Fitting a helical minibinder to a bacterial glyoxalase-family protein

The site on this bacterial glyoxalase/fosfomycin resistance/dioxygenase domain-containing protein posed a problem of mixed chemistry. Methionines and aromatic rings lay among polar and charged groups, on strands flanked by loops, so a binder had to cover greasy surface without stranding groups that need water or a hydrogen-bond partner. All structures and outcomes here came from a prediction model, not from measurement, and real binding may differ.

Target sequence: MLGVKPYIAFKGNCAEAINFYKDKLGAEVLFSQTYGESPMAGKGPDDKIMHTSIKIGDSVVMACDNVFEDQNPTTVGNNISLAIGGDDAASAETMFNDLSDGGTVTMPMQETFWAERFGMLTDRFGINWMFNIDKPHDEQKTASA

Starting binder, 78 residues: SSEEMEEYAEPMKELYEQIERLAKRVEELEKSGGDPEELRKLKLRLEHMKEMFASTLARLMKKFGSSEFLDALERAMQ

A model of the two together, with the target as the first chain:
Amino acid sequence: MLGVKPYIAFKGNCAEAINFYKDKLGAEVLFSQTYGESPMAGKGPDDKIMHTSIKIGDSVVMACDNVFEDQNPTTVGNNISLAIGGDDAASAETMFNDLSDGGTVTMPMQETFWAERFGMLTDRFGINWMFNIDKPHDEQKTASA
Amino acid sequence: SSEEMEEYAEPMKELYEQIERLAKRVEELEKSGGDPEELRKLKLRLEHMKEMFASTLARLMKKFGSSEFLDALERAMQ
Repeated sequence: MLGVKPYIAFKGNCAEAINFYKDKLGAEVLFSQTYGESPMAGKGPDDKIMHTSIKIGDSVVMACDNVFEDQNPTTVGNNISLAIGGDDAASAETMFNDLSDGGTVTMPMQETFWAERFGMLTDRFGINWMFNIDKPHDEQKTASA
Repeated sequence: SSEEMEEYAEPMKELYEQIERLAKRVEELEKSGGDPEELRKLKLRLEHMKEMFASTLARLMKKFGSSEFLDALERAMQ
């Protein structure tokens, strides 16, 4: 089966970002190797991340530090977001507040007609997040009578 | 430059050789019927290293040009 994994290139602060996600999202590091732990040792910033894979819930996210930017620098965009879904609104509220530390809340976490909680933020590393938390099923029984 | 490309092509060759050695170790453990948990962990590490090789290669190709860097890597590989 084919699948897709997000791949995030950081400008040199990948390790800080991964530690932040471990602390705030419960991310689990599946693999991590620096340039200094590789055959590239001594050829650049040895402490930067050559490749890492982390698990957030059931999803895998890959990341690196892009240290080869001379002709194609890494830029921060607003056209991709990582969506956090599920049905645990209390945990989502905590994660949203923690993720927003040092970042910008672009839509406050709130109930909407489609979601128990919905919110959007850009975190301190420039990553865009959307929280879209399901309503309990039984709330739909009497809404429009 | 050609010299700069060769400077990065050699570590990429070495990384590929590490991947090949790990792949052979996985194959040997499969044949011997070794510990299933150890085999699972080695297979996962092999997958991660292949992803690291591919993503690093992509970054170097963006830096130097795809055609030029691949040629340098192929020369290093013989």

The binder's first helix lay against the target's Pro39, Met40 and Lys43, while its second crossed the strands and reached target Phe68. Every change below was made in the binder and judged against the running best, initially this starting design.

Leu15Lys + Glu51Gln + Lys63Glu ranked far lower than the start, and the model could not place it reliably. Binder Glu51 had formed a salt bridge with target Lys5, which a neutral amide cannot do. The other changes put charge near target Pro39 and reversed a charge beside target Phe68, so the cause remained open.

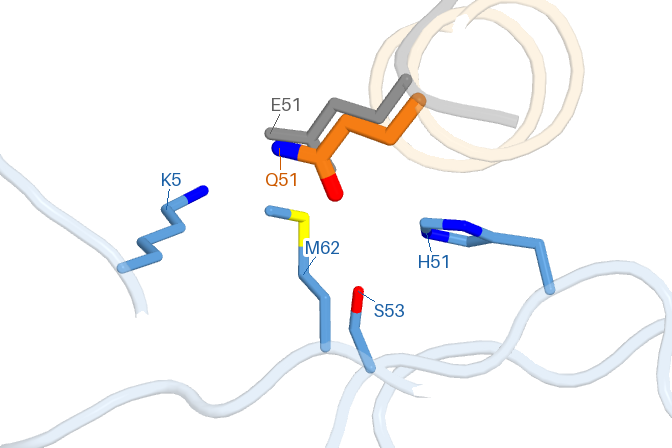
Glu51Gln laid onto the earlier pose near target Lys5 and Met62, with the old side chain gray, the new one orange and target residues blue. These views use one predicted model apiece and draw its polar contacts as dashes; the text goes by what most predictions agree on, which may be fewer bonds.

Leu15Phe + Arg59Leu + Leu60Val was predicted to bind far worse, with no dependable docking. Binder Arg59 had hydrogen-bonded to target Tyr7, Tyr35 and nearby backbone, and binder Leu60 had rested on target Phe68. The design removed those polar groups, shortened residue 60 and enlarged residue 15, and their effects could not be separated.

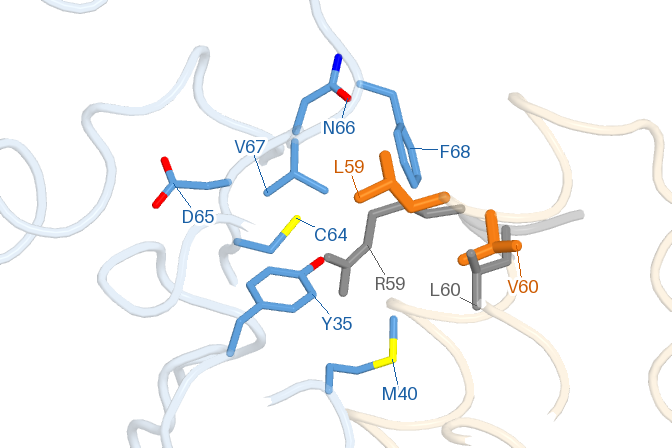
Arg59Leu and Leu60Val with target Tyr35, Cys64, Asn66 and Phe68.

Glu7Asp + Met12Gln + Met52Lys also ranked far lower, its placement uncertain. Binder Met12 had touched target Met40, and binder Met52 had sat among target Phe31, Gln33, Met50 and His51. Burying a lysine's charge there would be costly, making that change a plausible suspect.

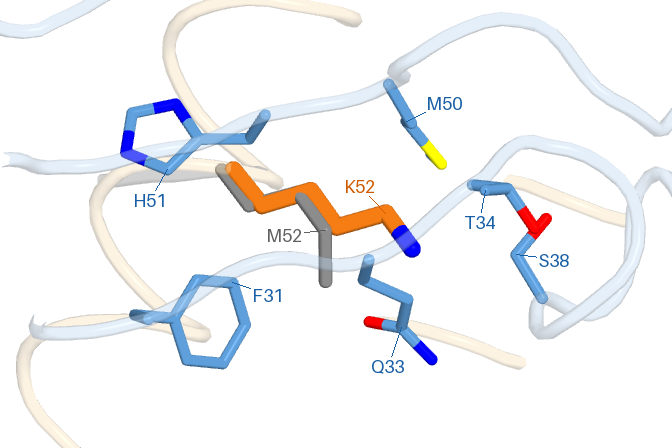
Met52Lys laid onto the earlier pose among target Phe31, Gln33, Met50 and His51.

Pro11Ala + Met12Phe + Ser55Gly was predicted to bind better and became the running best. Binder Ala11 kept proline's contacts with target Pro39, Met40 and Lys43, and binder Phe12 still met target Met40. Binder Gly55 gave up serine's hydrogen bond to target His51, while binder Tyr8 gained one to the target's Lys43 backbone. Removing a proline may have regularized the first helix, though no change was tested alone.

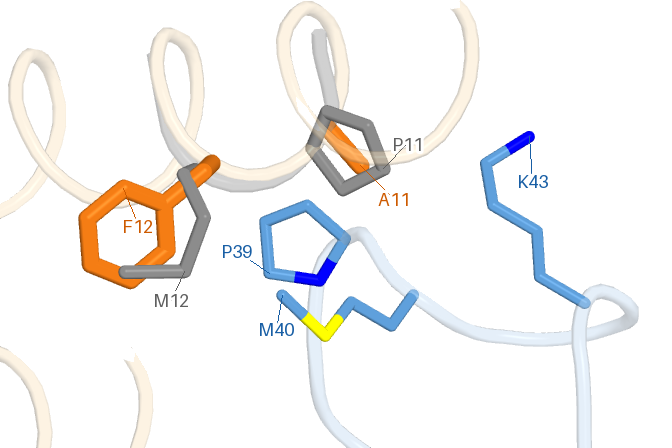
Pro11Ala and Met12Phe against target Pro39, Met40 and Lys43.

Glu7Leu + Ala11Lys + Met52Asn was predicted to bind more weakly. Binder Asn52 hydrogen-bonded to target Gln33 but no longer reached target Phe31, and binder Lys11 lost contact with target Lys43, perhaps through charge repulsion. The new hydrogen bond apparently did not repay the lost packing.

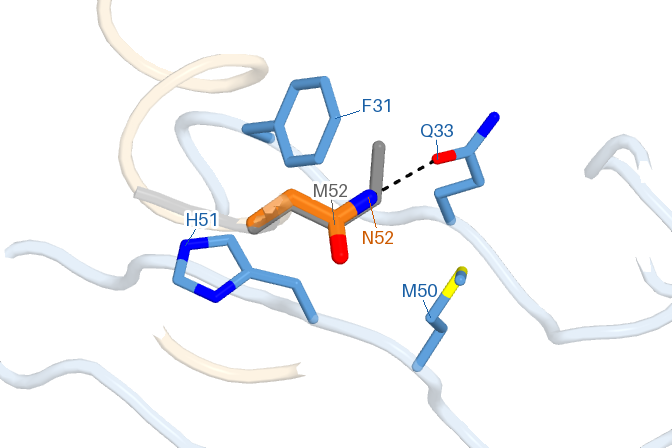
Met52Asn among target Phe31, Gln33, Met50 and His51.

With Ala11Val + Leu15Ala + Glu51Pro, the design ranked far lower and yielded no trustworthy complex. Proline removed the charge that had paired with target Lys5 and probably distorted the second helix. A branched valine and a shortened residue 15 may also have spoiled the fit around target Pro39.

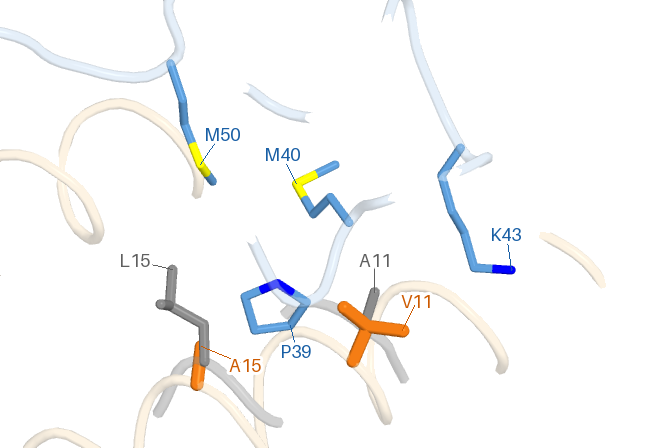
Ala11Val and Leu15Ala near target Pro39, Met40 and Lys43.

Glu51Asp alone ranked about level and was not kept. The shorter acid preserved both the salt bridge to target Lys5 and the contact with target Met62, so this position tolerated a difference in reach.

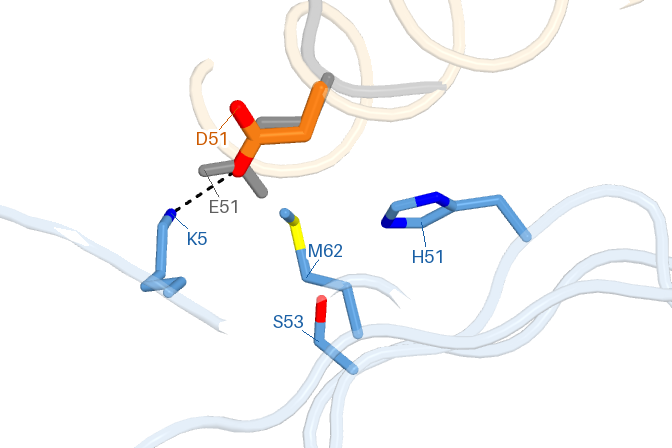
Glu51Asp beside target Lys5, His51, Ser53 and Met62.

Tyr8Leu + Gln18Leu + Lys62Glu was predicted to bind worse. Binder Tyr8 had spanned target Met40, Lys43 and Phe68 and hydrogen-bonded to the Lys43 backbone, whereas leucine merely touched Lys43. Binder Leu18 stayed on target Pro39 and binder Glu62 found a hydrogen bond to target Asn72, leaving the lost tyrosine as the likeliest cause.

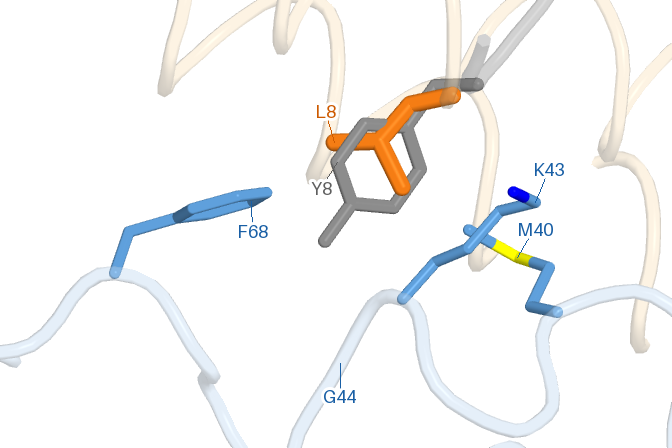
Tyr8Leu near target Met40, Lys43 and Phe68.

Glu7Asp + Glu14Ile + Arg59Tyr ranked far below the running best. Binder Tyr59 retained contact with target Cys64 and Phe68 and reached target Ala9, but lacked arginine's hydrogen bonds. Binder Tyr8 and Ala11 also came away from target Lys43. A rigid ring at 59 may have shifted the binder, although the first helix carried changes of its own.

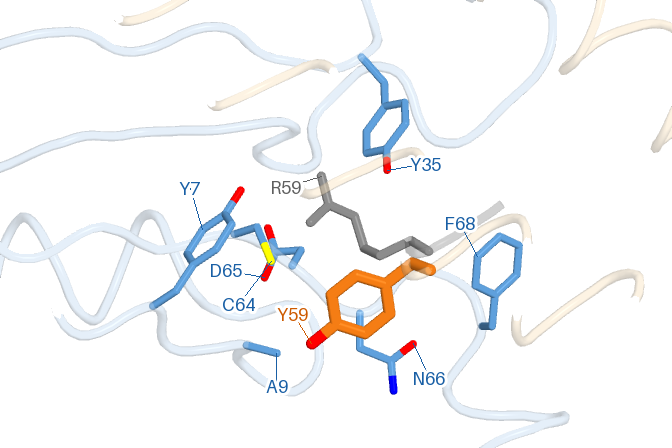
Arg59Tyr among target Ala9, Tyr35, Cys64 and Phe68.

Lys63Ala, on its own, was predicted to bind more tightly and became the running best. Alanine touched target Phe68 and Gln71 just as lysine had, so the contacts did not explain the gain. Possibly it spared the cost of confining a long, charged side chain beside an aromatic ring.

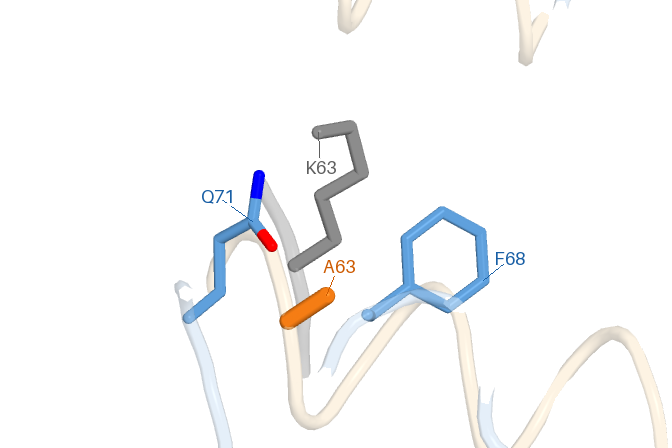
Lys63Ala beside target Phe68 and Gln71.

Glu4Arg + Ala58Asp + Arg59Leu ranked higher and was carried forward. Binder Glu4 had only grazed target Gln71, but arginine lay against target Phe68 and formed a salt bridge with target Asp70. Binder Leu59 traded arginine's hydrogen bonds for packing against target Asn66 and Phe68, and binder Asp58 made no lasting contact. Binder Phe64 also joined in around target Phe68, suggesting better enclosure of that ring. Leucine at 59 was evidently acceptable here, despite its presence in an earlier, poorly ranked design.

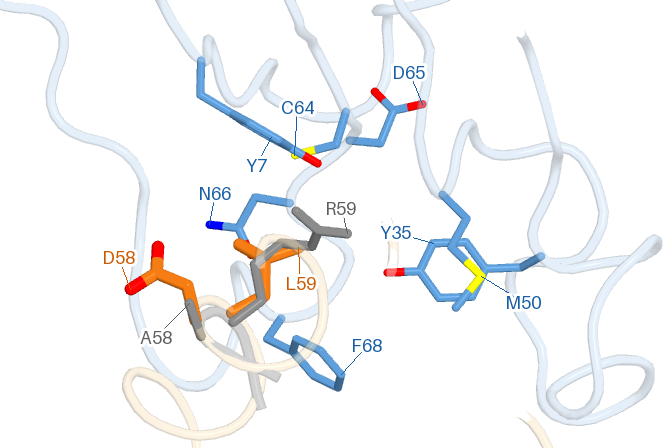
Arg59Leu and Ala58Asp near target Tyr35, Asn66 and Phe68.

Phe12Met left predicted binding essentially unchanged and was not adopted. Either hydrophobic side chain could cover target Met40, which suggested that the earlier gain involving Met12Phe owed more to its companion changes.

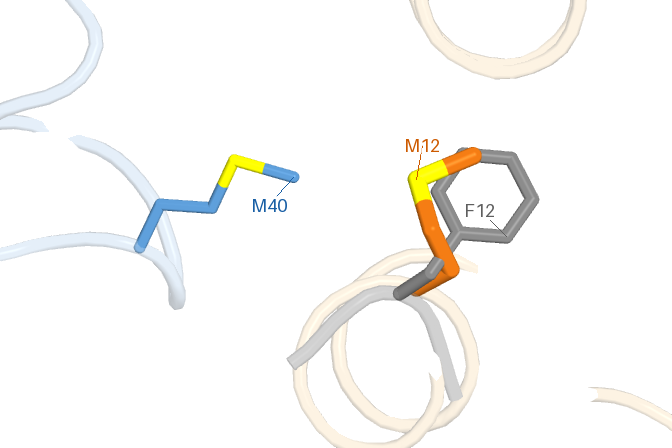
Phe12Met against target Met40.

Leu59Arg likewise ranked about the same, so leucine stayed. Arginine restored hydrogen bonds to target Tyr7, Tyr35 and the Met50 backbone, but these perhaps only repaid the cost of stripping water from its charge. The tie pointed to Glu4Arg or Ala58Asp as the source of that trio's advantage.

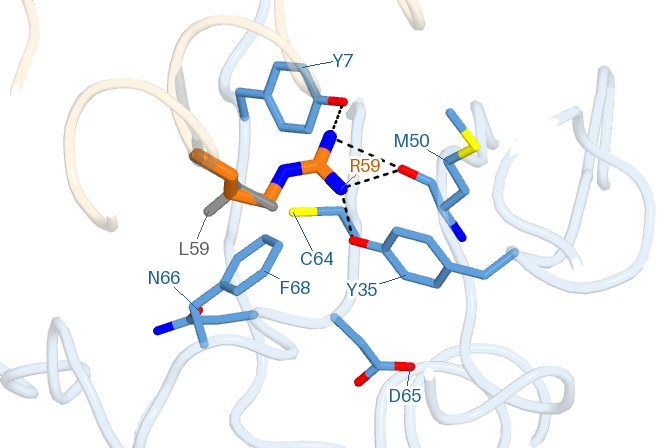
Leu59Arg among target Tyr7, Tyr35, Met50 and Phe68.

Glu3Lys + Tyr16Ala + Leu59Met was predicted to bind better and took over as the running best. Binder Met59 touched target Asn66 and Phe68, as leucine had, while binder residues 3 and 16 made no persistent target contact before or after. The contacts left this gain unexplained; methionine's flexibility or an effect within the binder could have contributed.

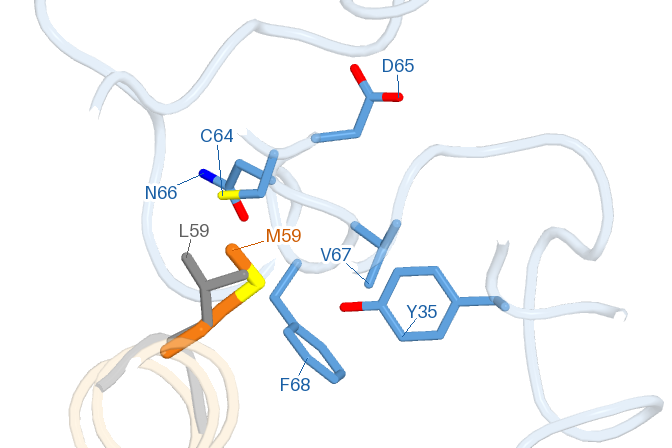
Leu59Met near target Cys64, Asn66 and Phe68.

Arg4Leu + Phe12Leu + His48Gly ranked roughly level and was set aside. Binder residue 4 lost its bonds to target Asp70 and the Val67 backbone, residue 12 left target Met40, and residue 48 now only brushed target Phe31. Meanwhile binder Tyr8 reached target Tyr35, and binder Glu51 hydrogen-bonded to target Ser53. These may have compensated, but the Arg4 salt bridge was evidently dispensable in this combination.

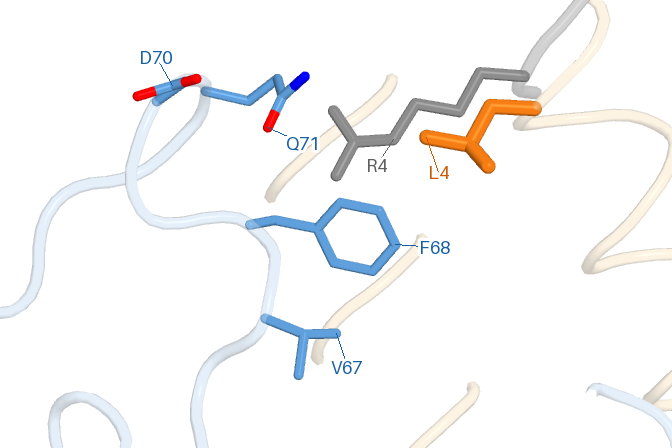
Arg4Leu beside target Val67, Phe68 and Asp70.

Tyr8Leu + Glu51Asp + Met52Ala was predicted to bind more weakly. Binder Asp51, tolerated alone earlier, kept its salt bridge to target Lys5. Binder Leu8, however, touched only target Phe68, and binder Ala52 only target His51. Shrinking these two broadly packed side chains probably accounted for the loss.

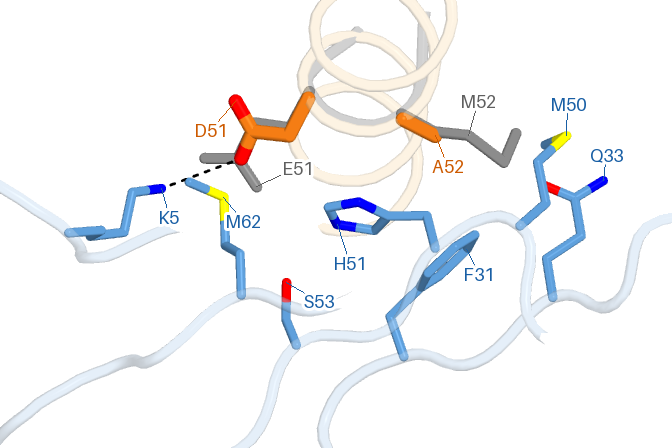
Glu51Asp and Met52Ala with target Lys5, Phe31, Met50 and His51.

The single change Met52Phe ranked far lower. The ring touched the same target residues as methionine, but binder Phe12, Gln18 and Met49 lost their respective contacts with target Met40, Pro39 and Phe31. A bulky, rigid group apparently propped the surfaces apart where a flexible chain had fitted.

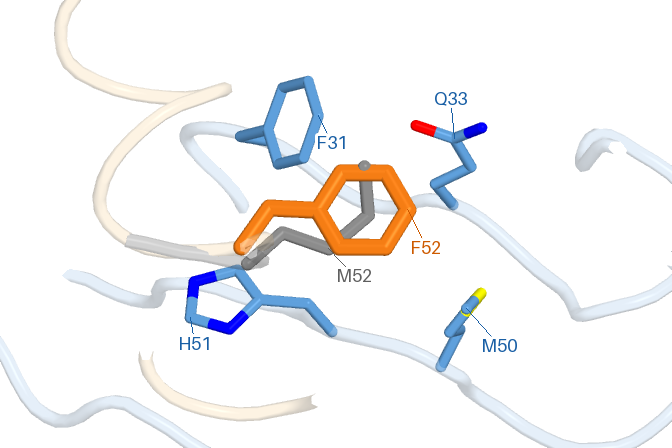
Met52Phe among target Phe31, Gln33, Met50 and His51.

Gln18Ile made no appreciable difference to predicted binding and was not retained. Both side chains rested against target Pro39, and the more hydrophobic one brought no evident benefit.

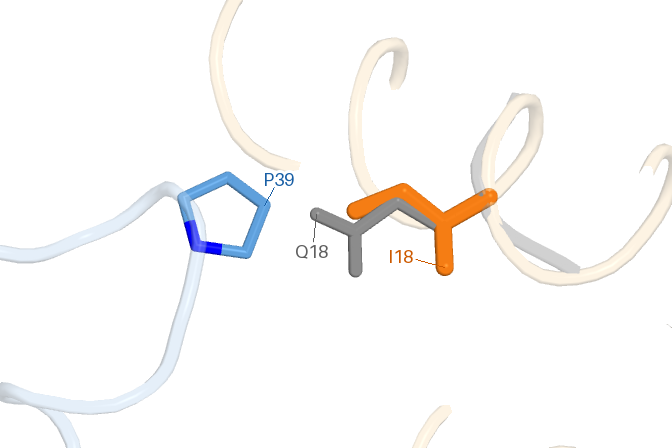
Gln18Ile beside target Pro39.

The best design overall therefore carried Glu3Lys + Glu4Arg + Pro11Ala + Met12Phe + Tyr16Ala + Ser55Gly + Ala58Asp + Arg59Met + Lys63Ala. It ranked far higher than the start, and its interface was predicted with confidence.

Final binder: SSKRMEEYAEAFKELAEQIERLAKRVEELEKSGGDPEELRKLKLRLEHMKEMFAGTLDMLMKAFGSSEFLDALERAMQ

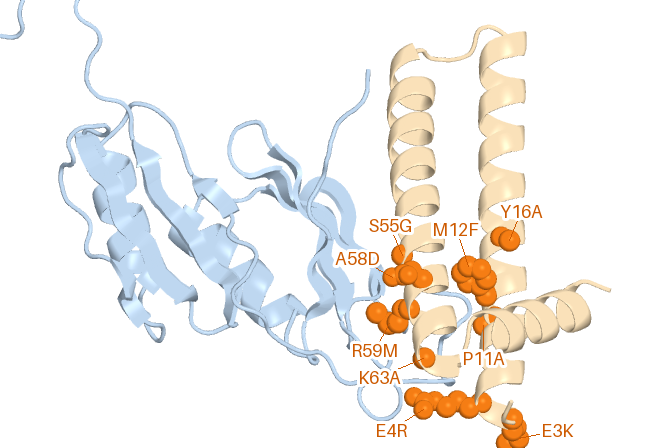
The whole final complex, with the target pale blue, the binder pale orange and side chains that differ from the start as orange spheres.

Taken together, the predictions favored close, largely nonpolar packing on three parts of this target. On the strands, they favored a flexible methionine at binder position 52, against target Phe31, Gln33, Met50 and His51, with either acid at binder position 51 facing target Lys5. At the loop bearing target Pro39, Met40 and Lys43, they favored binder Tyr8, with its ring and backbone-directed hydrogen bond, and a small Ala11, while phenylalanine and methionine served equally at binder position 12.

Around target Phe68, the favored binder offered Met59, Leu60, Phe64 and a small Ala63. Leucine and arginine also served at binder position 59, and binder Arg4 supplied a plausible but optional partner for target Asp70. The clearest thing to avoid was phenylalanine at binder position 52. With less certainty, because the changes came in groups, the predictions also disfavored small, polar or charged residues there, leucine at 8, tyrosine at 59, and loss of the acid at 51.